# Mutating a nanobody against an ArsR family regulator

The target is a DNA-binding transcriptional regulator of the ArsR family, from Pseudomonadota.

Target sequence: MIMEPAALDRIFHALSDRSRRGMVDRLGRGPASVMELAKPLSMTLPTVMKHLSVLESSGLVLSEKAGRVRTYHLQQEALGHLDRWISERNRQS

Starting nanobody: EVQLVESGGGLVQPGGSLTLSCAASGSTSNIIVMAWYRQAPGKKRELVAGIGLGGLTKYMDSVKGRFTISRDNAKNSVYLQMNSLRAEDTAVYYCTASADNEDTGLDDDYWGQGTLVTVSS

The predicted pose of the binder on its target:
Amino acid sequence: MIMEPAALDRIFHALSDRSRRGMVDRLGRGPASVMELAKPLSMTLPTVMKHLSVLESSGLVLSEKAGRVRTYHLQQEALGHLDRWISERNRQS
Amino acid sequence: EVQLVESGGGLVQPGGSLTLSCAASGSTSNIIVMAWYRQAPGKKRELVAGIGLGGLTKYMDSVKGRFTISRDNAKNSVYLQMNSLRAEDTAVYYCTASADNEDTGLDDDYWGQGTLVTVSS
């Protein structure tokens, strides 16, 4: 199964940053708000919000809103696309 | 503060089309989601469609395939293309924006005045 080139580009771009990988690690343990991401990672709220925009546009993260609280969720399907791409390259060795 | 100005509402026949527009002004740098809600007389306000910074869209089930939301981030504007309109689409349509509050990490929500869409023969 061949993934869209643009979709894979967005995933690699999103994961090319150490801070965004740290955020993905945290979201792998459960959903989080901006505040819940910022404090443990020692990041400012504006910085976290900027990184979440990149993660969301890649499909790695989606958000849900309840009142004023926005909670972000890791999307395992998007990680699956990356895993399949890597696995295909490993078989072509 | 964010100010939202809607346009494009009006009277249309069943099966017809309308395009709603909404421009945001003011402190727009933290807007993360723009959306359209609607409220028909005697009914609860309901989300019609939303679009995030990265272009990810969400639609209520009854409008999927008929309505398309789009966003121009450079103009801080959102559009709702409404096709195949039905009588049940008659409502006041509200433009909304959700912005991150950098001091609290919570959303600040902003609403336009609304624009009336009437679908009637």

Every structure and every effect on binding below comes from a prediction model's assessment of the interface, not from measurement.

## Trial 1: Positions 100 and 107

Mutating aspartate 100 to lysine and aspartate 107 to arginine, both in the nanobody's CDR3 loop, is predicted to weaken binding relative to the starting design, the first reference. Asp100 lies against target Met49, while Asp107 forms salt bridges with target Lys65 and Arg70. The variant cannot be placed reliably, plausibly because it brings positive charges to an already positive surface.

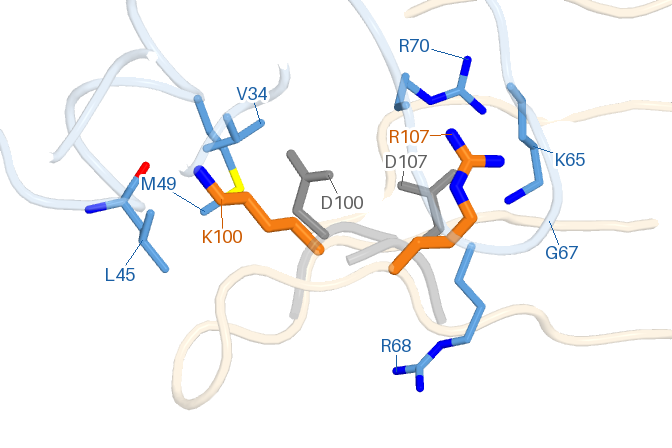
Aspartate 100 to lysine and aspartate 107 to arginine, overlaid on the reference pose near target Met49, Lys65 and Arg70, with old side chains gray, new ones orange and target residues blue. These views use one predicted model apiece and draw its polar contacts as dashes; a bond that most other predictions lack is treated as absent in the text.

## Trial 2: Position 103

With aspartate 103 to tyrosine in CDR3, computed binding goes down. Asp103 only grazes target Leu45, so its contacts do not explain why the variant lacks a dependable pose. The loop may need its negative charge or its smaller size.

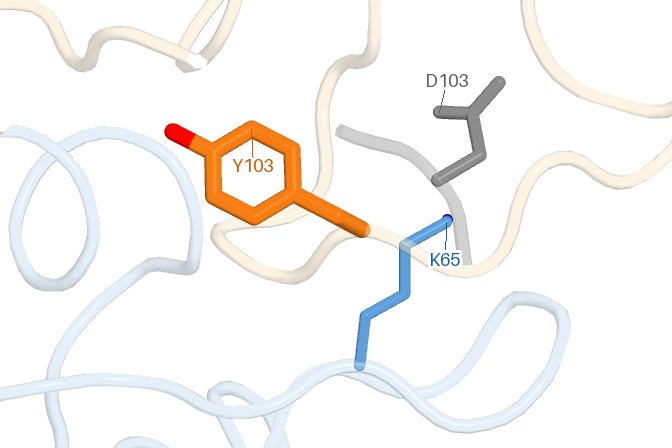
Aspartate 103 to tyrosine, overlaid on the reference pose with target Lys65.

## Trial 3: Positions 104 and 107

Threonine 104 to tryptophan and aspartate 107 to tyrosine make the modelled interface deteriorate. Thr104 brushes target Met35, Leu45 and Arg68, and Asp107 hydrogen-bonds to that arginine besides making its salt bridges. No convincing complex emerges, and either added bulk or lost charge could be responsible.

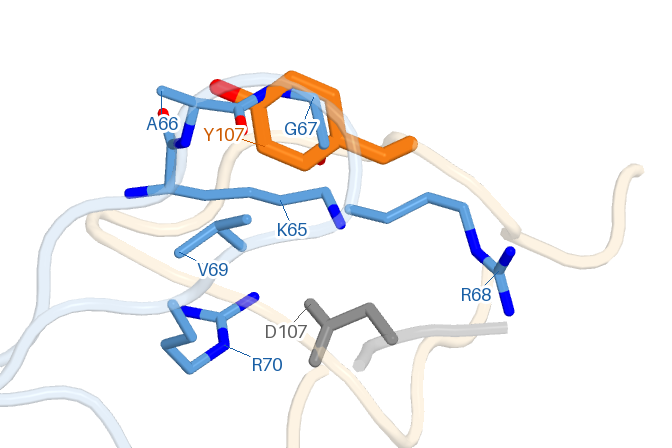
Aspartate 107 to tyrosine, overlaid on the reference pose beside target Lys65, Arg68 and Arg70.

## Trial 4: Position 100

Aspartate 100 to leucine is predicted to strengthen binding. Where the aspartate meets only target Met49, the leucine reaches target Val34 and Leu45 too. These helix residues form a hydrophobic patch, which probably suits a hydrocarbon better than a charged group that must shed water. Nearby, binder Ser98 gains a hydrogen bond to target Lys65. This variant becomes the reference.

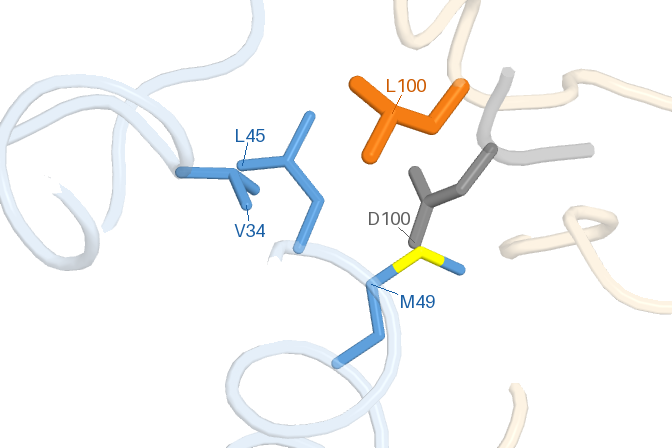
Aspartate 100 to leucine, with target Val34, Leu45 and Met49.

## Trial 5: Positions 31 and 56

With isoleucine 31 to tyrosine in CDR1 and leucine 56 to arginine in CDR2, the modelled interface improves. Arg56 rests against target Leu62, which the leucine only skims in the reference. Tyr31 has no consistent partner, whereas Ile31 grazes target Met49.

The pose also shifts. Binder Ser98 and Leu100 leave target Lys65 and Leu45, respectively, for target Arg70, and binder Leu53 reaches target Glu56. This trial alone cannot divide the credit, and both mutations enter the reference.

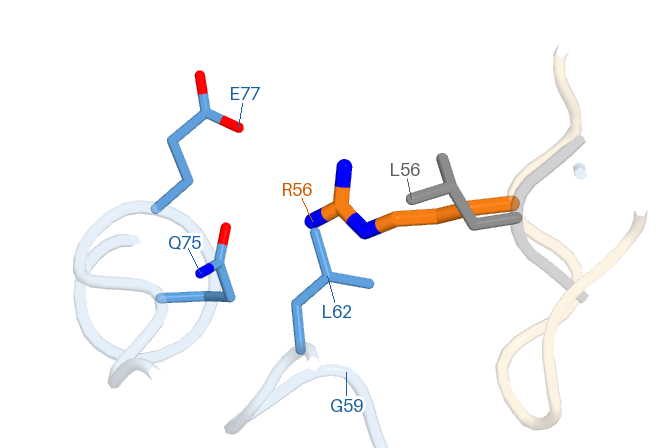
Leucine 56 to arginine near target Leu62, Gln75 and Glu77, with the old binder overlaid on the new pose.

## Trial 6: Positions 33 and 53

A variant combining valine 33 to glutamate with leucine 53 to tyrosine is predicted to bind more weakly. In CDR1, Glu33 turns a marginal contact with target Arg70 into a salt bridge. In CDR2, however, Leu53 lies along target helix residues Ser53, Glu56 and Ser57, and the tyrosine keeps only the first. Binder Ser98 and Leu100 also lose target Arg70, so the new bridge may displace useful interactions.

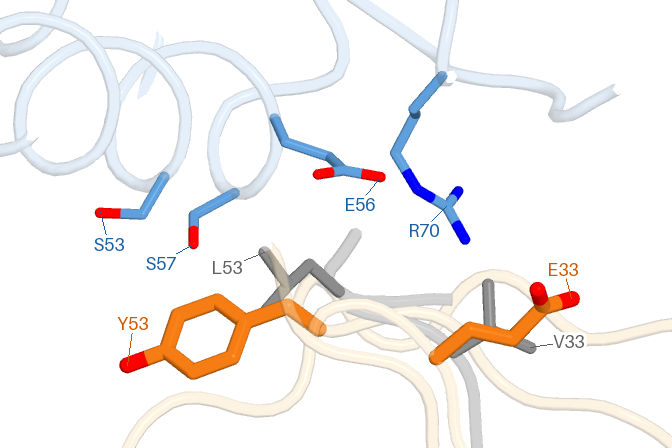
Valine 33 to glutamate and leucine 53 to tyrosine, with target Ser53, Glu56, Ser57 and Arg70.

## Trial 7: Position 107

Aspartate 107 to glutamate leaves the nanobody less likely to bind, by the model. The salt bridges to target Lys65 and Arg70 survive, as does the backbone hydrogen bond with target Arg68. Yet binder Ser98 and Leu100 lose target Arg70, and binder Leu53 loses target Glu56. The extra methylene may nudge the surrounding interface out of register.

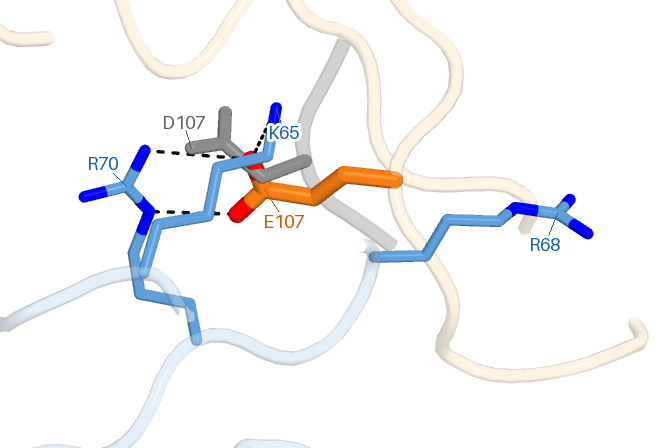
Aspartate 107 to glutamate, with target Lys65, Arg68 and Arg70.

## Trial 8: Positions 53 and 54

After leucine 53 to asparagine and glycine 54 to alanine, computed binding falls. Ala54 meets target Ser57 more fully than glycine does, but Asn53 retains only faint contact with target Ser53 and Glu56. Losing leucine's nonpolar surface against the helix is a plausible cause, though the mutations are not separated.

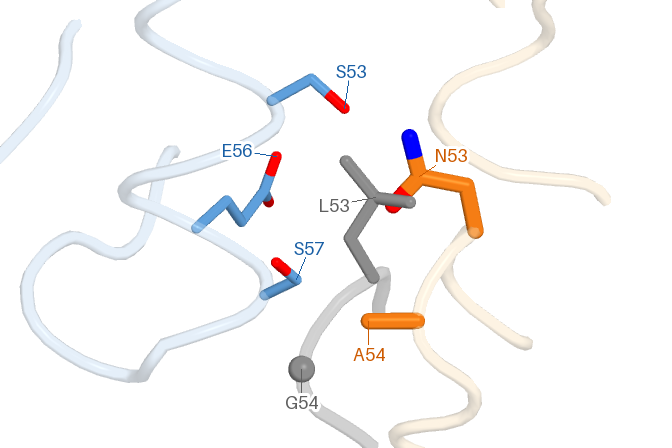
Leucine 53 to asparagine and glycine 54 to alanine, with target Ser53, Glu56 and Ser57.

## Trial 9: Positions 56 and 102

Together, arginine 56 to glutamine and glutamate 102 to valine are predicted to weaken binding. Gln56 still touches target Leu62, and Val102 keeps the glutamate's partners, target Pro46 and Met49. Both mutations remove a charge, but the contacts do not explain the result.

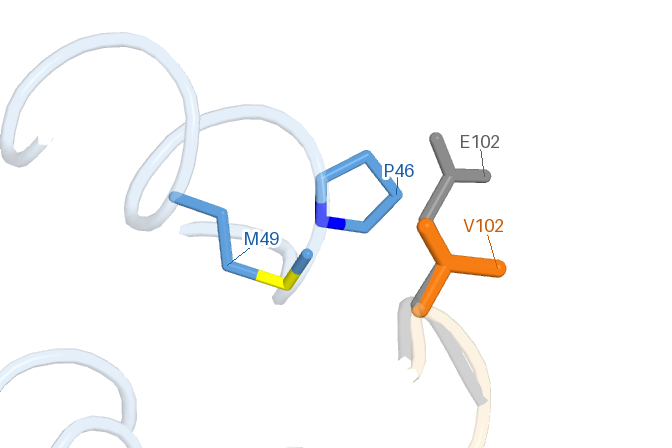
Glutamate 102 to valine, with target Pro46 and Met49.

## Trial 10: Position 32

On mutating isoleucine 32 to arginine in CDR1, the modelled interface deteriorates. Ile32 leans on target Arg70. The arginine keeps that contact and adds a salt bridge to target Glu56 and hydrogen bonds to the target's Ser53, Tyr72 and Met49 backbone. Binder Leu100 does lose target Arg70, but the contacts give no clear explanation: a richer network need not mean tighter predicted binding.

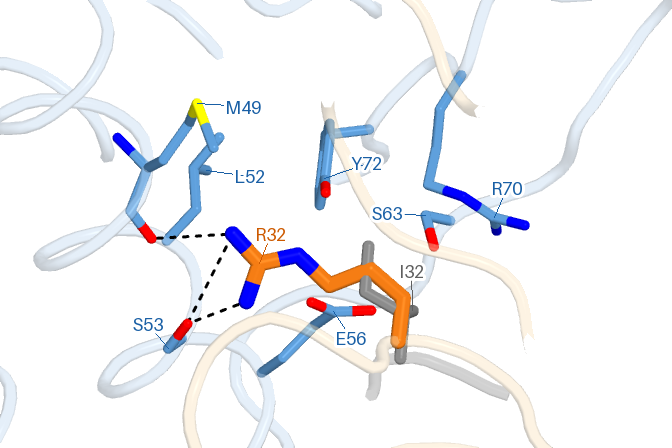
Isoleucine 32 to arginine, with target Met49, Ser53, Glu56, Arg70 and Tyr72.

## Trial 11: Position 31

Reverting tyrosine 31 to isoleucine lowers computed binding. Ile31 again grazes target Met49, and the pose shifts, undoing the contacts that binder Leu53, Ser98 and Leu100 gain in trial 5. In this background Tyr31 appears to help indirectly, by influencing how the nanobody sits.

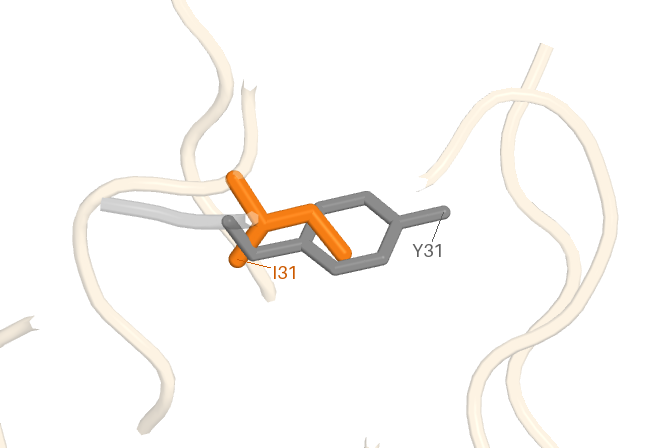
Tyrosine 31 to isoleucine, with the old binder overlaid on the new pose and no target residue near enough to draw.

## Trial 12: Positions 56 and 109

With arginine 56 to lysine and aspartate 109 to phenylalanine, the nanobody is predicted to bind far more weakly. In the reference, Arg56 contacts target Leu62 and Asp109 forms a salt bridge with target Lys65. The variant's placement is uncertain. Since lysine preserves the charge at binder position 56, the lost aspartate is the likelier cause.

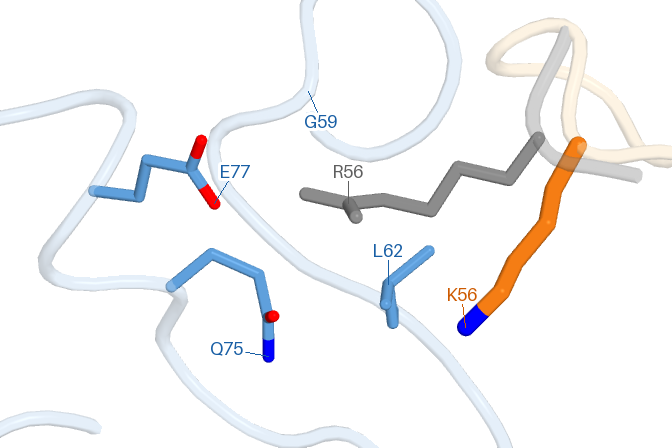
Arginine 56 to lysine, with target Leu62, Gln75 and Glu77.

## Trial 13: Positions 106 and 107

Leucine 106 to asparagine and aspartate 107 to isoleucine send computed binding sharply down. Leu106 lies along target Arg68, and Asp107 pairs with target Lys65 and Arg70. Isoleucine cannot form those salt bridges and asparagine offers less nonpolar surface, which may be why the model settles on no arrangement.

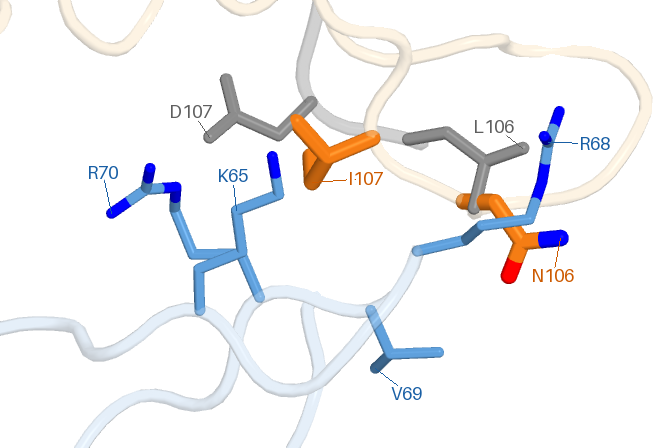
Leucine 106 to asparagine and aspartate 107 to isoleucine, with target Lys65, Arg68, Val69 and Arg70.

## Trial 14: Positions 31 and 32

Combining tyrosine 31 to isoleucine with isoleucine 32 to arginine gives a nanobody predicted to bind more tightly. Neither residue at binder position 31 holds a lasting target contact. Arg32 keeps the contact with target Arg70, adds target Ser53 and hydrogen-bonds to the backbone of target Met49. Binder Leu100 stays on target Arg70, unlike in trial 10.

Each mutation alone lowers computed binding (trials 10 and 11), so their effects are not additive. Perhaps the arginine settles better beside a smaller neighbor. The double mutant becomes the reference.

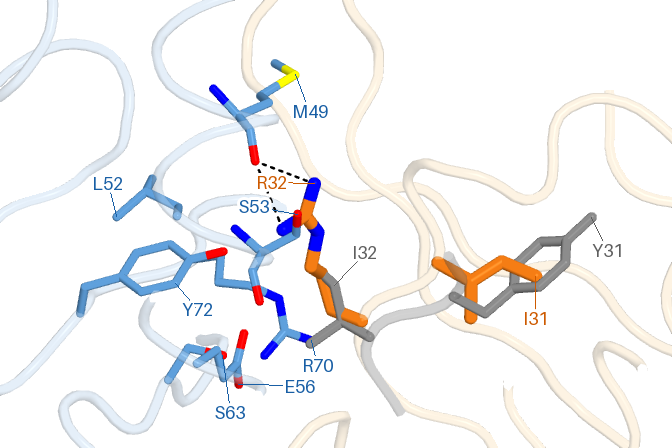
Tyrosine 31 to isoleucine and isoleucine 32 to arginine, with target Met49, Ser53 and Arg70.

## Trial 15: Positions 32 and 100

Arginine 32 to isoleucine and leucine 100 to valine make binding less likely, by the model. Ile32 touches target Met49, but its side chain cannot supply the hydrogen bond. The shorter Val100 keeps target Val34 and trades target Met49 and Arg70 for Leu45. The pose shifts, and reduced reach at either position could contribute.

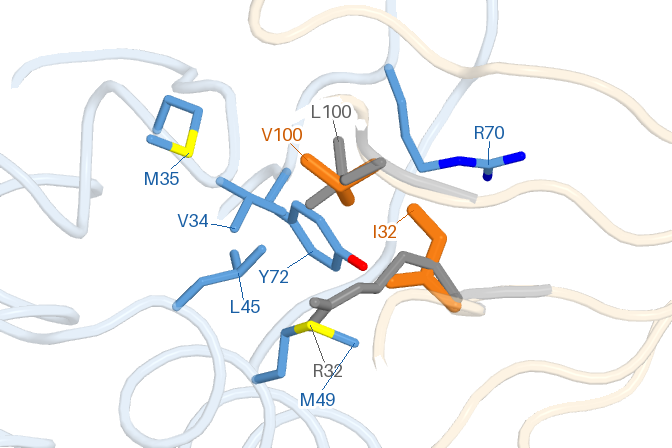
Arginine 32 to isoleucine and leucine 100 to valine near target Val34, Leu45, Met49 and Arg70, with the old binder overlaid on the new pose.

## Trial 16: Positions 54 and 98

With glycine 54 to histidine and serine 98 to lysine, the modelled interface deteriorates greatly. Gly54 sits just within reach of target Glu56 and Ser57, while Ser98 hydrogen-bonds to target Lys65 and Arg70. The variant has no trustworthy pose. Histidine may crowd the helix, and lysine may be repelled by the serine's positive partners.

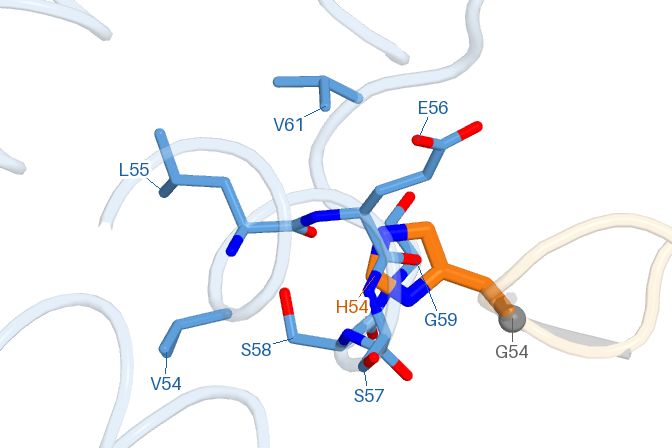
Glycine 54 to histidine, overlaid on the reference pose near target Glu56, Ser57 and Ser58.

## Trial 17: Positions 98 and 100

Serine 98 to glycine plus leucine 100 to glutamine is predicted to weaken binding severely. Glycine gives up the hydrogen bonds to target Lys65 and Arg70. Gln100 keeps target Met49 and Arg70 and hydrogen-bonds to target Tyr72, but leaves target Val34. That new bond apparently cannot offset the missing hydroxyl, the polar group at the hydrophobic patch, or both.

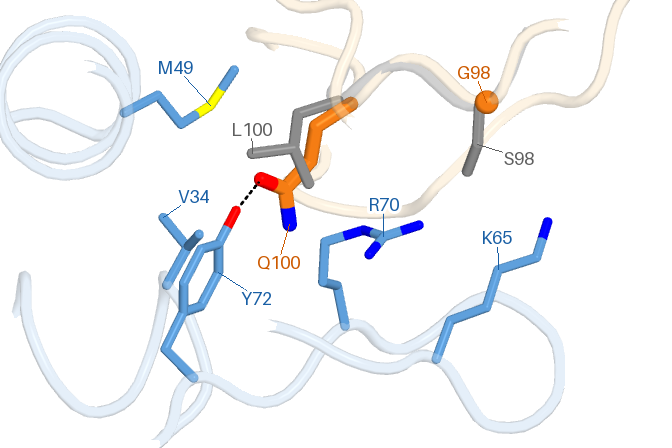
Serine 98 to glycine and leucine 100 to glutamine, with target Val34, Met49, Lys65, Arg70 and Tyr72.

## Trial 18: Position 101

Asparagine 101 to tyrosine brings a large drop in computed binding. Asn101 has only a glancing contact with target Met49, which does not explain why the variant cannot be placed with confidence. The asparagine may help shape CDR3.

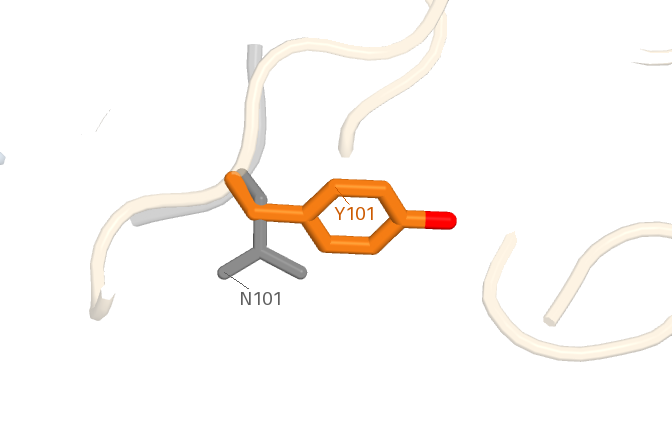
Asparagine 101 to tyrosine, with no target residue near enough to draw.

## Trial 19: Positions 100 and 107

Leucine 100 to phenylalanine and aspartate 107 to tyrosine leave the nanobody far less likely to bind, by the model. Leu100 fits against target Val34, Met49 and Arg70, and Asp107 engages target Lys65, Arg68 and Arg70. No reliable complex is predicted with the aromatic pair. Every variant lacking Asp107 fares poorly, so phenylalanine cannot be judged separately.

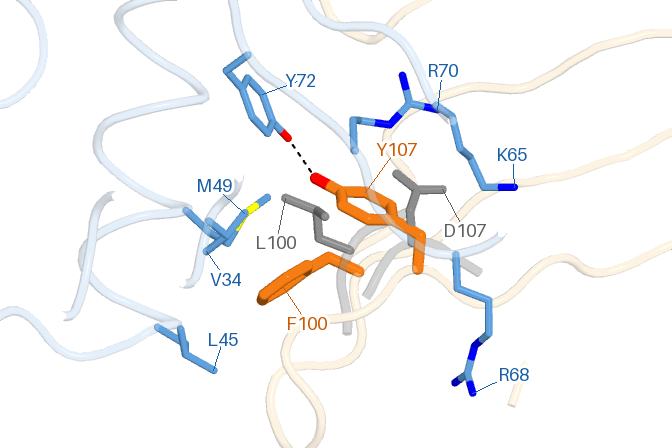
Leucine 100 to phenylalanine and aspartate 107 to tyrosine, overlaid on the reference pose near target Val34, Met49, Lys65 and Arg70.

## The resulting design

The best of the series is the trial 14 variant, predicted to bind far more tightly than the start. It carries isoleucine 32 to arginine, leucine 56 to arginine and aspartate 100 to leucine.

Final nanobody: EVQLVESGGGLVQPGGSLTLSCAASGSTSNIRVMAWYRQAPGKKRELVAGIGLGGRTKYMDSVKGRFTISRDNAKNSVYLQMNSLRAEDTAVYYCTASALNEDTGLDDDYWGQGTLVTVSS

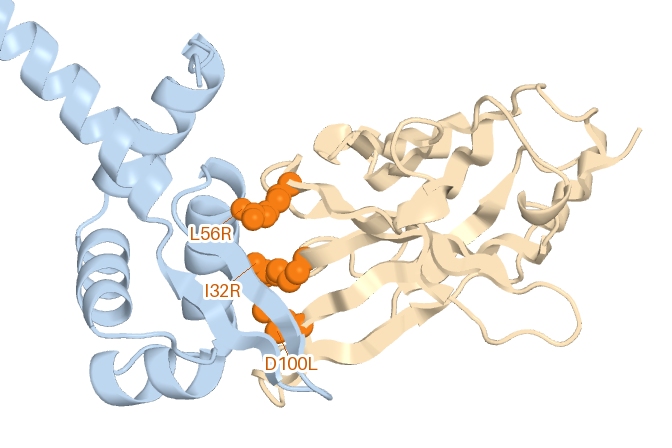
The whole final complex, with the target pale blue, the nanobody pale orange and side chains that differ from the start as orange spheres.

## What this target wants from a binder

The predictions favor an acidic CDR3 segment facing the target's Lys65, Arg68 and Arg70. Binder Asp107 bridges target Lys65 and Arg70, and even glutamate serves less well. Binder Asp108 pairs with target Arg68, and binder Asp109 with target Lys65. Around them, the nanobody's Ser98 supplies a small hydrogen-bonding side chain and its Leu106 a nonpolar one.

At binder position 100, facing target Val34 and Met49, the model prefers leucine to aspartate. It also favors arginine at binder position 32, reaching the target's Met49 backbone, when the neighbor at 31 is isoleucine rather than tyrosine. Binder Leu53 on the target helix, Arg56 on target Leu62 and Glu102 on target Pro46 complete the interface, though these positions are mutated only in pairs.

The predictions argue against replacing Asp107 or putting tyrosine at binder positions 101 and 103, despite their scant contact. Less directly, they discourage removing Asp109 or Ser98, adding positive charge to CDR3, and placing a polar residue at position 100. Extra hydrogen bonds or salt bridges do not by themselves raise computed binding, so each mutation needs judging in the company of its neighbors.